# Changing a nanobody against an EfeO-type cupredoxin-like domain

The target is an EfeO-type cupredoxin-like domain-containing protein from Bacillales, possibly just one domain of it. The site consists of loops and neighbouring strands, and the binder is a 124-residue nanobody.

Target sequence: MHFRRFKLLGYPFLSLVMITGLLVMHHSIQVHTYFPAATRTQTVTISSAGFLPNRITVREGDLVSLMIVNTDLKPHNLAIHELKIASSELKPSQSALLQFSARKKGSYAFVSDTPGYPETGFQGMLIIQ

Starting nanobody: QVQLQESGGGLVQAGDSLRLSCAASGRTSSITRMGWFRQAPGKEREFVAGIEVESGSTHYADFVKGRFTISRDNVKNTVYLQMNSLKPEDTAVYYCAAISVSLIGGLPSVKLYWGQGTQVTVSS

Structure prediction before any mutation:
Amino acid sequence: MHFRRFKLLGYPFLSLVMITGLLVMHHSIQVHTYFPAATRTQTVTISSAGFLPNRITVREGDLVSLMIVNTDLKPHNLAIHELKIASSELKPSQSALLQFSARKKGSYAFVSDTPGYPETGFQGMLIIQ
Amino acid sequence: QVQLQESGGGLVQAGDSLRLSCAASGRTSSITRMGWFRQAPGKEREFVAGIEVESGSTHYADFVKGRFTISRDNVKNTVYLQMNSLKPEDTAVYYCAAISVSLIGGLPSVKLYWGQGTQVTVSS
Repeated sequence: MHFRRFKLLGYPFLSLVMITGLLVMHHSIQVHTYFPAATRTQTVTISSAGFLPNRITVREGDLVSLMIVNTDLKPHNLAIHELKIASSELKPSQSALLQFSARKKGSYAFVSDTPGYPETGFQGMLIIQ
Repeated sequence: QVQLQESGGGLVQAGDSLRLSCAASGRTSSITRMGWFRQAPGKEREFVAGIEVESGSTHYADFVKGRFTISRDNVKNTVYLQMNSLKPEDTAVYYCAAISVSLIGGLPSVKLYWGQGTQVTVSS
């Protein structure tokens, strides 16, 4: 009989590999938890000329916190459709906080779409690297 | 503090013109945008026109484009709304608005100021 459930009886061997892997992962996790994922805070101003900044770079694993402030006389928002996140509509002088985890590397367009479609001139790029 | 005072409202007939004025006083150096809103009875206040102080760039709501013109006298800190070809549906209280932007502790502090409003009534 060549196929036995001896893998369970090889528990010390599997435990050693798991313990060694857990220790390596634990040290990697401890190194990561000793340097926790950074909080990336950015103020984004919306004016009649668009977003400032219109290019935001963050690292994969960051907790991103965007403080969005509308300095225009028209309502606007900030939406990142590929990530399925958006701020509320901001009337003149209103601000909102938009928070999310930067989970996947890539480039993601953000827009103002308060009229139900992307507004011309209100485009930016979130870069997760 | 910024104070805004409108003038130039009144009763006119359809097809007539009016010019609204709004004088800004107080701490006007931080004003970056000025403009006009209107509110008809039972409706929300809506944007009409705006002007960027530094560049002079203008923006209009779709419903007034081509009939109204916003302009600014920088020396007097006064904005104007020239309203031509007035229609009964333009009947509203017109409000001057100003956006002030300053930095407090490195963070933008944005304030919106309103005038008291001036009534425009357009009869058919």

Residues are numbered sequentially along each chain, without an antibody numbering scheme. All structures, and all verdicts on whether a change helps or harms binding, come from computation rather than measurement.

At the start, the binder's Arg33, Phe37, Phe47 and Ile99 surround the target's Leu73, while CDR3 also rests on the target's Val69, Thr71, Pro92 and Ser93. Each mutant is made from the running best and compared with it.

## Arg33→Glu

Q: What does reversing this CDR1 charge do?

A: It brings a large predicted gain and becomes the running best. Arg33 forms a salt bridge with the target's Asp72 and a hydrogen bond to Ser48. Glu33 still lies against Leu73 and now hydrogen-bonds to its backbone, while the binder's Glu52 bonds to Ser48. These bonds may outweigh the unfavourable pairing of Glu33 with Asp72, another acid.

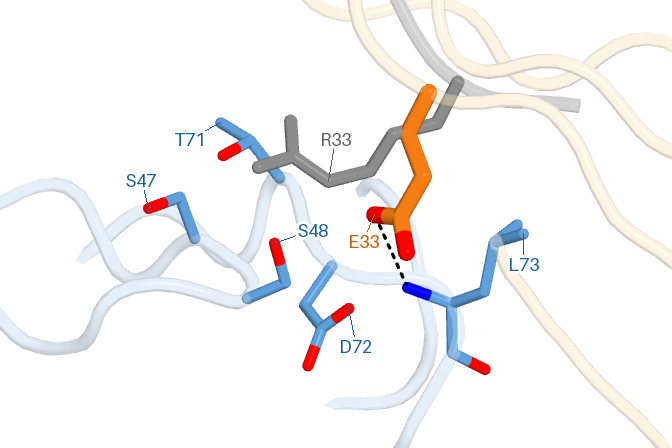
Arg33→Glu near the target's Ser48, Asp72 and Leu73, with the old side chain gray, the new one orange and target residues blue. These views use one predicted model apiece and draw its polar contacts as dashes; the discussion ignores those that don't recur across predictions.

## Glu52→Ser

Q: How does a smaller, neutral residue fare in CDR2?

A: The mutant is predicted to bind better and is carried forward. Ser52 only grazes the target's Ser48, and the binder's Glu33 takes over that hydrogen bond, releasing the Leu73 backbone. Removing one acid from the neighbourhood of Glu33 and the target's Asp72 plausibly eases repulsion.

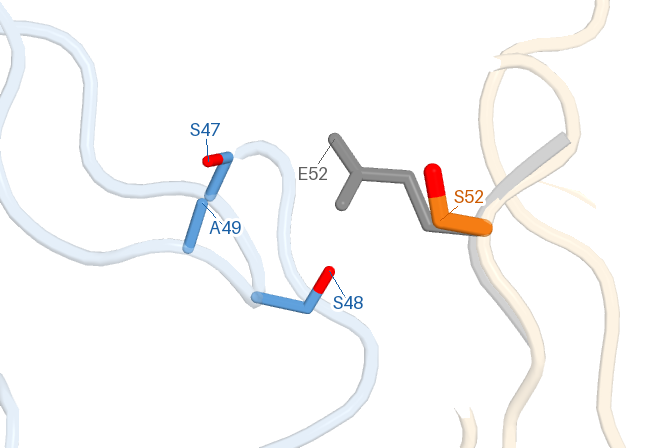
Glu52→Ser beside the target's Ser47, Ser48 and Ala49.

## Glu33→His + Ile99→Tyr + Leu112→Val

Q: What follows from two new rings and a shorter CDR3 side chain?

A: A predicted loss, so the trio is dropped. The nanobody docks differently. His33 leaves the target's Ser48 and Leu73 for His81, Asp113, Tyr117 and Pro118. Tyr99 meets Tyr117 and Pro118 instead of Thr71 and Leu73, and Val112 loses the faint contacts of Leu112. No single change can be blamed.

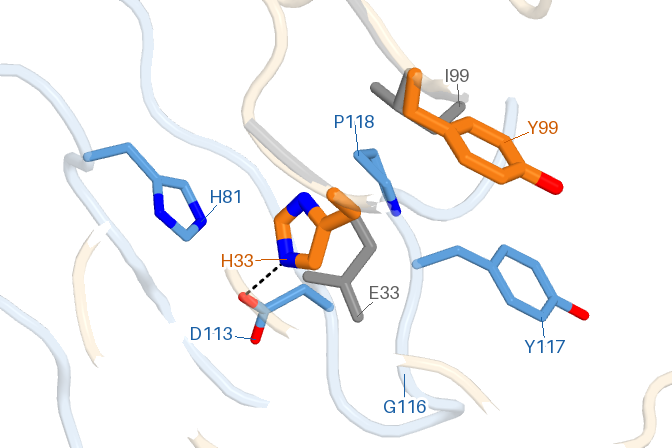
Glu33→His + Ile99→Tyr, with the old binder laid onto the new pose near the target's His81, Asp113, Tyr117 and Pro118.

## Lys111→Gln

Q: Does the charge of this CDR3 lysine matter?

A: Predicted binding is essentially unchanged, and Lys111 stays. It only brushes the target's Ser93, and Gln111 makes no lasting contact, so the charge seems to contribute little.

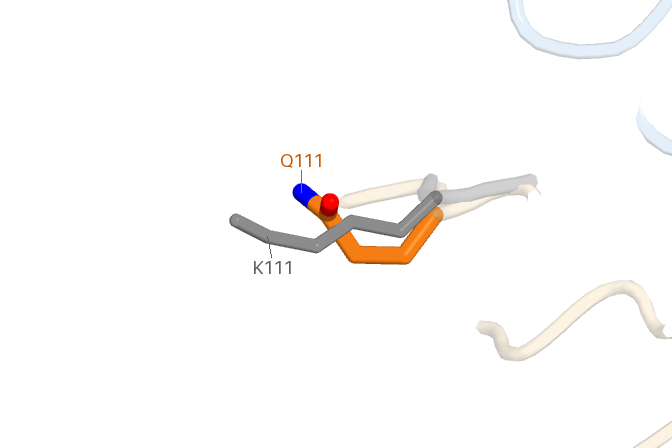
Lys111→Gln, with no target residue near enough to draw.

## Lys111→Tyr

Q: What about an aromatic ring at the same position?

A: This mutant is predicted to bind worse and is set aside. Like glutamine, tyrosine loses the light touch on the target's Ser93, so contacts do not explain the difference. A bulky ring may suit the CDR3 loop less well than a flexible chain.

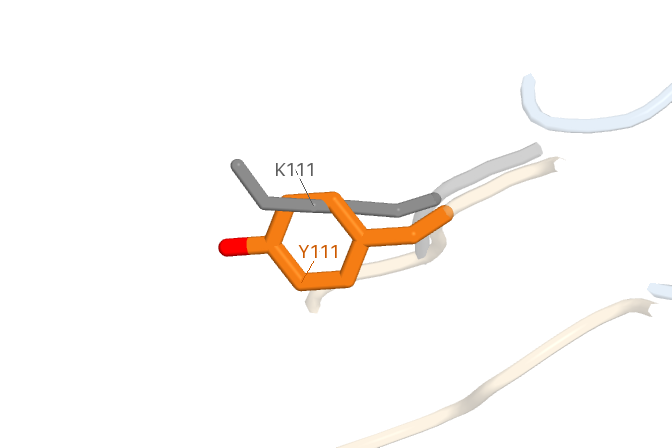
Lys111→Tyr, with no target residue close enough to show.

## Ala97→Val + Val101→His + Leu112→Asn

Q: How do these three CDR3 changes fare together?

A: They give a large predicted loss and are discarded. No reliable docking arrangement emerges. In the running best, Ala97 skims the target's Leu73, Val101 rests on Thr71, and Leu112 lightly touches Leu73, Pro92 and Ser93. Crowding or added polarity could spoil this patch, but the effects cannot be separated.

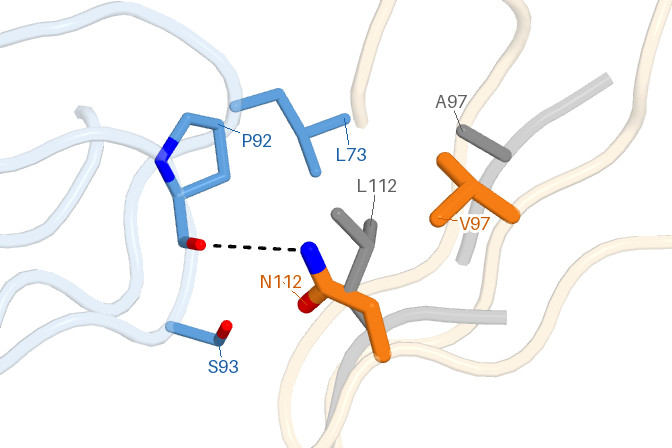
Leu112→Asn + Ala97→Val near the target's Leu73, Pro92 and Ser93.

## Ile99→Leu

Q: What happens when this CDR3 isoleucine becomes its isomer?

A: The mutant is predicted to bind far worse, so Ile99 remains. Leu99 keeps the contacts with the target's Thr71 and Leu73 and adds Asp72, but the binder's Val110 loses Val69. Different branching may shift the loop, though the contacts hardly account for so large a drop.

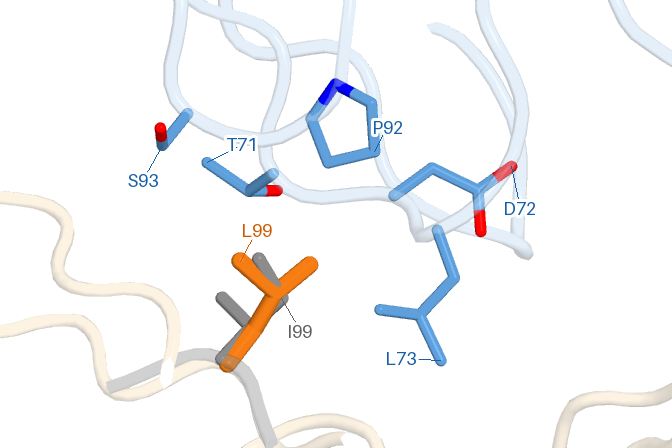
Ile99→Leu among the target's Thr71, Asp72, Leu73, Pro92 and Ser93.

## Ser52→Lys

Q: What does a positive charge do at this CDR2 position?

A: It causes a large predicted loss and is not kept. Serine grazes the target's Ser48, and lysine does little more, brushing Ser47 as well. Meanwhile the binder's Glu33 loses its hydrogen bond to Ser48. Lysine may disturb this polar cluster without supplying a bond of its own.

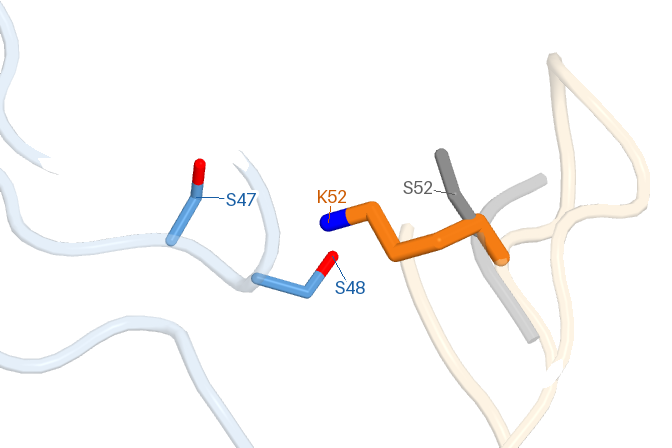
Ser52→Lys beside the target's Ser47 and Ser48.

## Glu33→Lys

Q: How does lysine compare with glutamate in CDR1?

A: It is predicted to bind much worse, and Glu33 stays. Lys33 forms a salt bridge with the target's Asp72 and still touches Leu73, but the hydrogen bond to Ser48 disappears, as does the contact between the binder's His59 and Ser48. Together with arginine, this suggests that a positive charge fits poorly here despite the nearby acid.

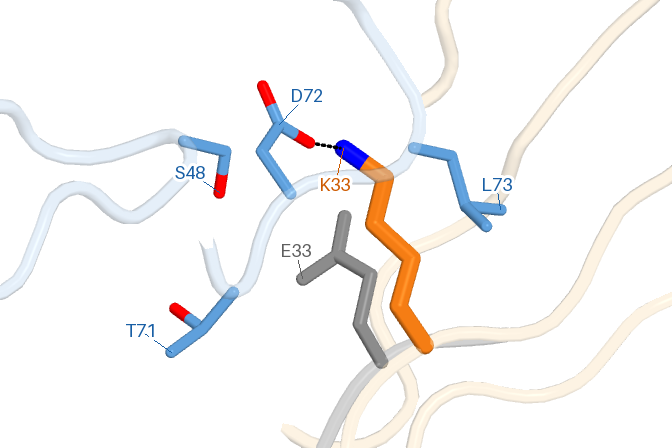
Glu33→Lys near the target's Ser48, Asp72 and Leu73.

## Leu112→Glu

Q: What comes of an acid at this CDR3 position?

A: A large predicted loss rules it out. Glu112 trades leucine's light contacts with the target's Leu73, Pro92 and Ser93 for a hydrogen bond to Ser93, and the binder's Val110 slips off Val69. One bond probably cannot repay the cost of placing a charge beside nonpolar residues.

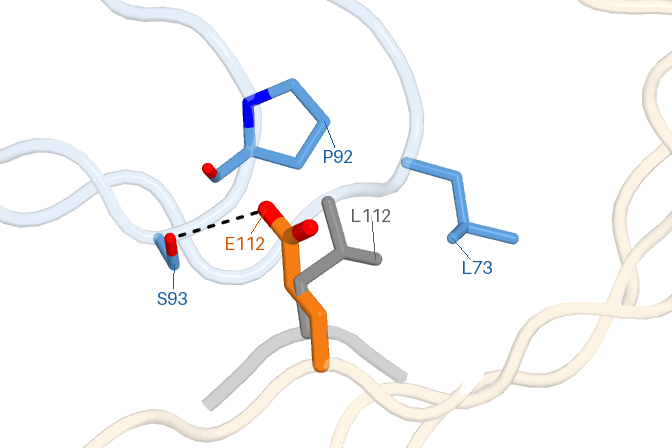
Leu112→Glu near the target's Leu73, Pro92 and Ser93.

## Glu33→Asn

Q: And a neutral amide in place of the CDR1 glutamate?

A: Predicted binding is about level, and the running best stands. The nanobody sits differently, however, with Asn33 against the target's Thr45 rather than Ser48 and Leu73. The tie therefore does not show that asparagine can do glutamate's job.

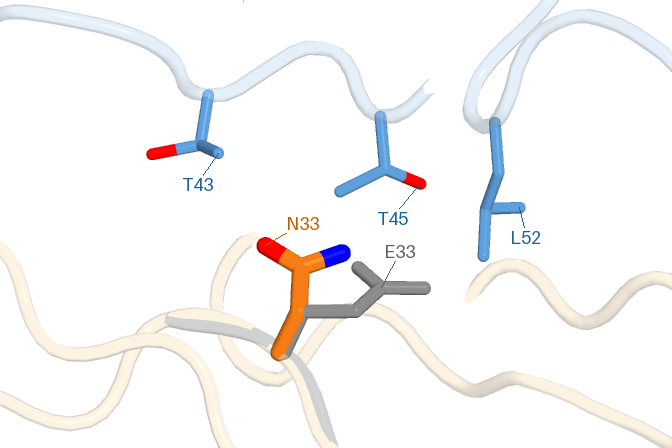
Glu33→Asn, with the old binder laid onto the new pose near the target's Thr43, Thr45 and Leu52.

## Gly35→Arg

Q: What if this CDR1 glycine acquires a long, charged side chain?

A: The result is a large predicted loss, and Gly35 is retained. The mutant finds no dependable pose. Glycine just touches the target's Leu73 and probably leaves room for it, which arginine would fill.

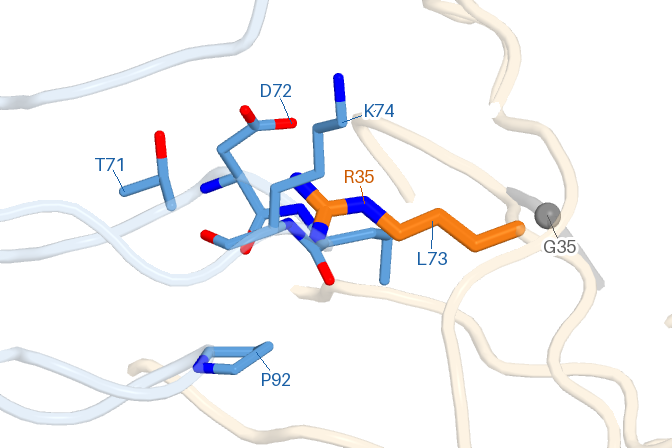
Gly35→Arg, laid onto the earlier pose near the target's Asp72, Leu73 and Lys74.

## Ser29→Phe + Ser52→Tyr + Val53→Trp

Q: What do three aromatic residues across CDR1 and CDR2 do?

A: The mutant is predicted to bind better and becomes the running best. Where Ser52 only grazes the target's Ser48, Tyr52 lies against Ser48 and Asp72 and hydrogen-bonds to Asp72. Positions 29 and 53 make no steady target contact before or after.

Elsewhere, the binder's Glu33 switches from Ser48 back to the Leu73 backbone, and its framework residues Phe37 and Phe47 gain Pro92 and Pro75, respectively. The binder's His59 leaves Ser48, and Val110 leaves Val69. Tyr52 is a plausible contributor, but no mutant isolates it.

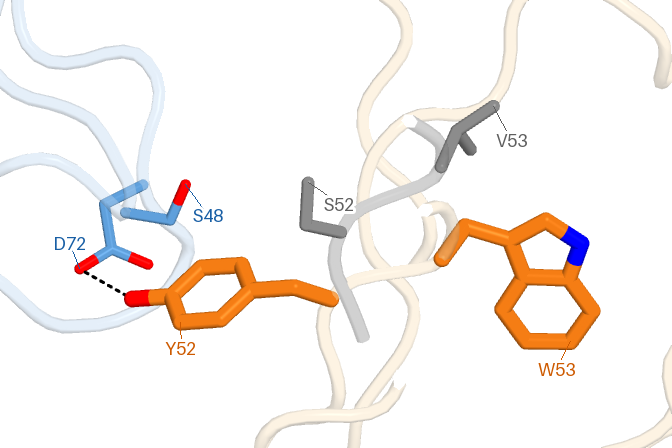
Ser52→Tyr + Val53→Trp with the target's Ser48 and Asp72.

## His59→Trp

Q: How does a larger ring fare at this CDR2 position?

A: It is predicted to bind far worse and is dropped. Both rings rest on the target's Lys74, and the binder's Glu33 gains a contact with Asp72. However, both new phenylalanine–proline contacts vanish, along with a hydrogen bond from the binder's Asp62 to the target's Tyr117. The extra bulk may prop the framework away from the target.

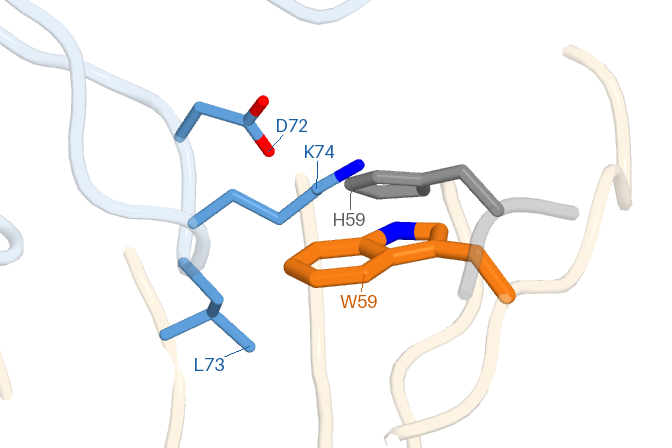
His59→Trp near the target's Asp72, Leu73 and Lys74.

## Ile99→Arg

Q: What does a charge do at this CDR3 position?

A: It produces a large predicted loss, leaving Ile99 in place. Isoleucine sits against the target's Thr71 and Leu73, whereas the arginine mutant has no convincing bound arrangement. The space probably cannot accommodate such a long, charged group.

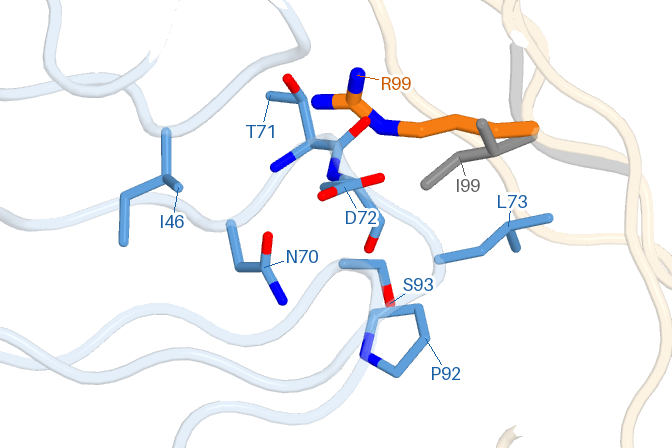
Ile99→Arg, laid onto the earlier pose near the target's Thr71, Asp72 and Leu73.

## Ile99→Leu with Phe29, Tyr52 and Trp53

Q: How does leucine fare in this background?

A: Predicted binding holds roughly steady, and the running best keeps Ile99. Leu99 again adds the target's Asp72 to Thr71 and Leu73. This time there is no contact between the binder's Val110 and the target's Val69 to lose, which may partly explain why the same change behaves differently.

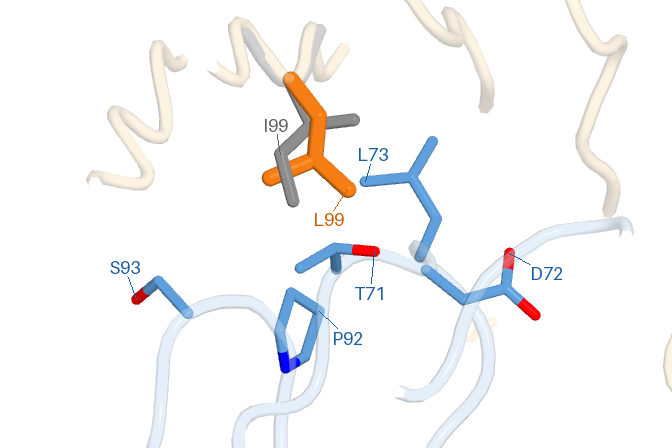
Ile99→Leu among the target's Thr71, Asp72, Leu73, Pro92 and Ser93.

## What the target wants from a binder

The overall best carries Ser29→Phe + Arg33→Glu + Glu52→Tyr + Val53→Trp. It is predicted to bind far better than the starting nanobody, with a confidently modelled interface.

Final nanobody: QVQLQESGGGLVQAGDSLRLSCAASGRTFSITEMGWFRQAPGKEREFVAGIYWESGSTHYADFVKGRFTISRDNVKNTVYLQMNSLKPEDTAVYYCAAISVSLIGGLPSVKLYWGQGTQVTVSS

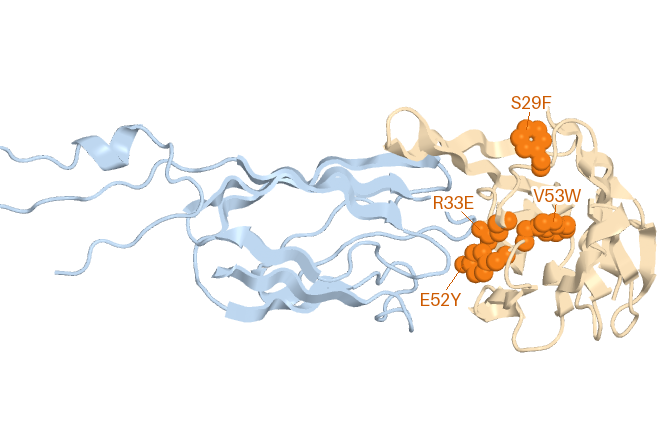
The whole final complex, with the target pale blue, the binder pale orange and side chains that differ from the start as orange spheres.

The predictions favor a nonpolar cradle for the target's Leu73, built from the binder's Phe37, Phe47, Ala97 and Ile99, with Gly35 leaving room. The binder's Val101, Pro108, Val110 and Leu112 extend this surface over the target's Thr71, Val69, Ser93 and Pro92.

At the polar edge, they favor glutamate at binder position 33, accepting a hydrogen bond from the Leu73 backbone. Position 52 does best uncharged, with tyrosine reaching the target's Asp72, though it is tested only alongside Phe29 and Trp53. The binder's modestly sized His59 rests on the target's Lys74, and its Asp62 bonds to Tyr117.

The predictions argue against positive charges at binder positions 33, 35, 52 and 99, glutamate at 112, tryptophan at 59 and tyrosine at 111. Leucine at 99 is at best neutral. A salt bridge to the target's Asp72 appears to matter less than a close fit around Leu73.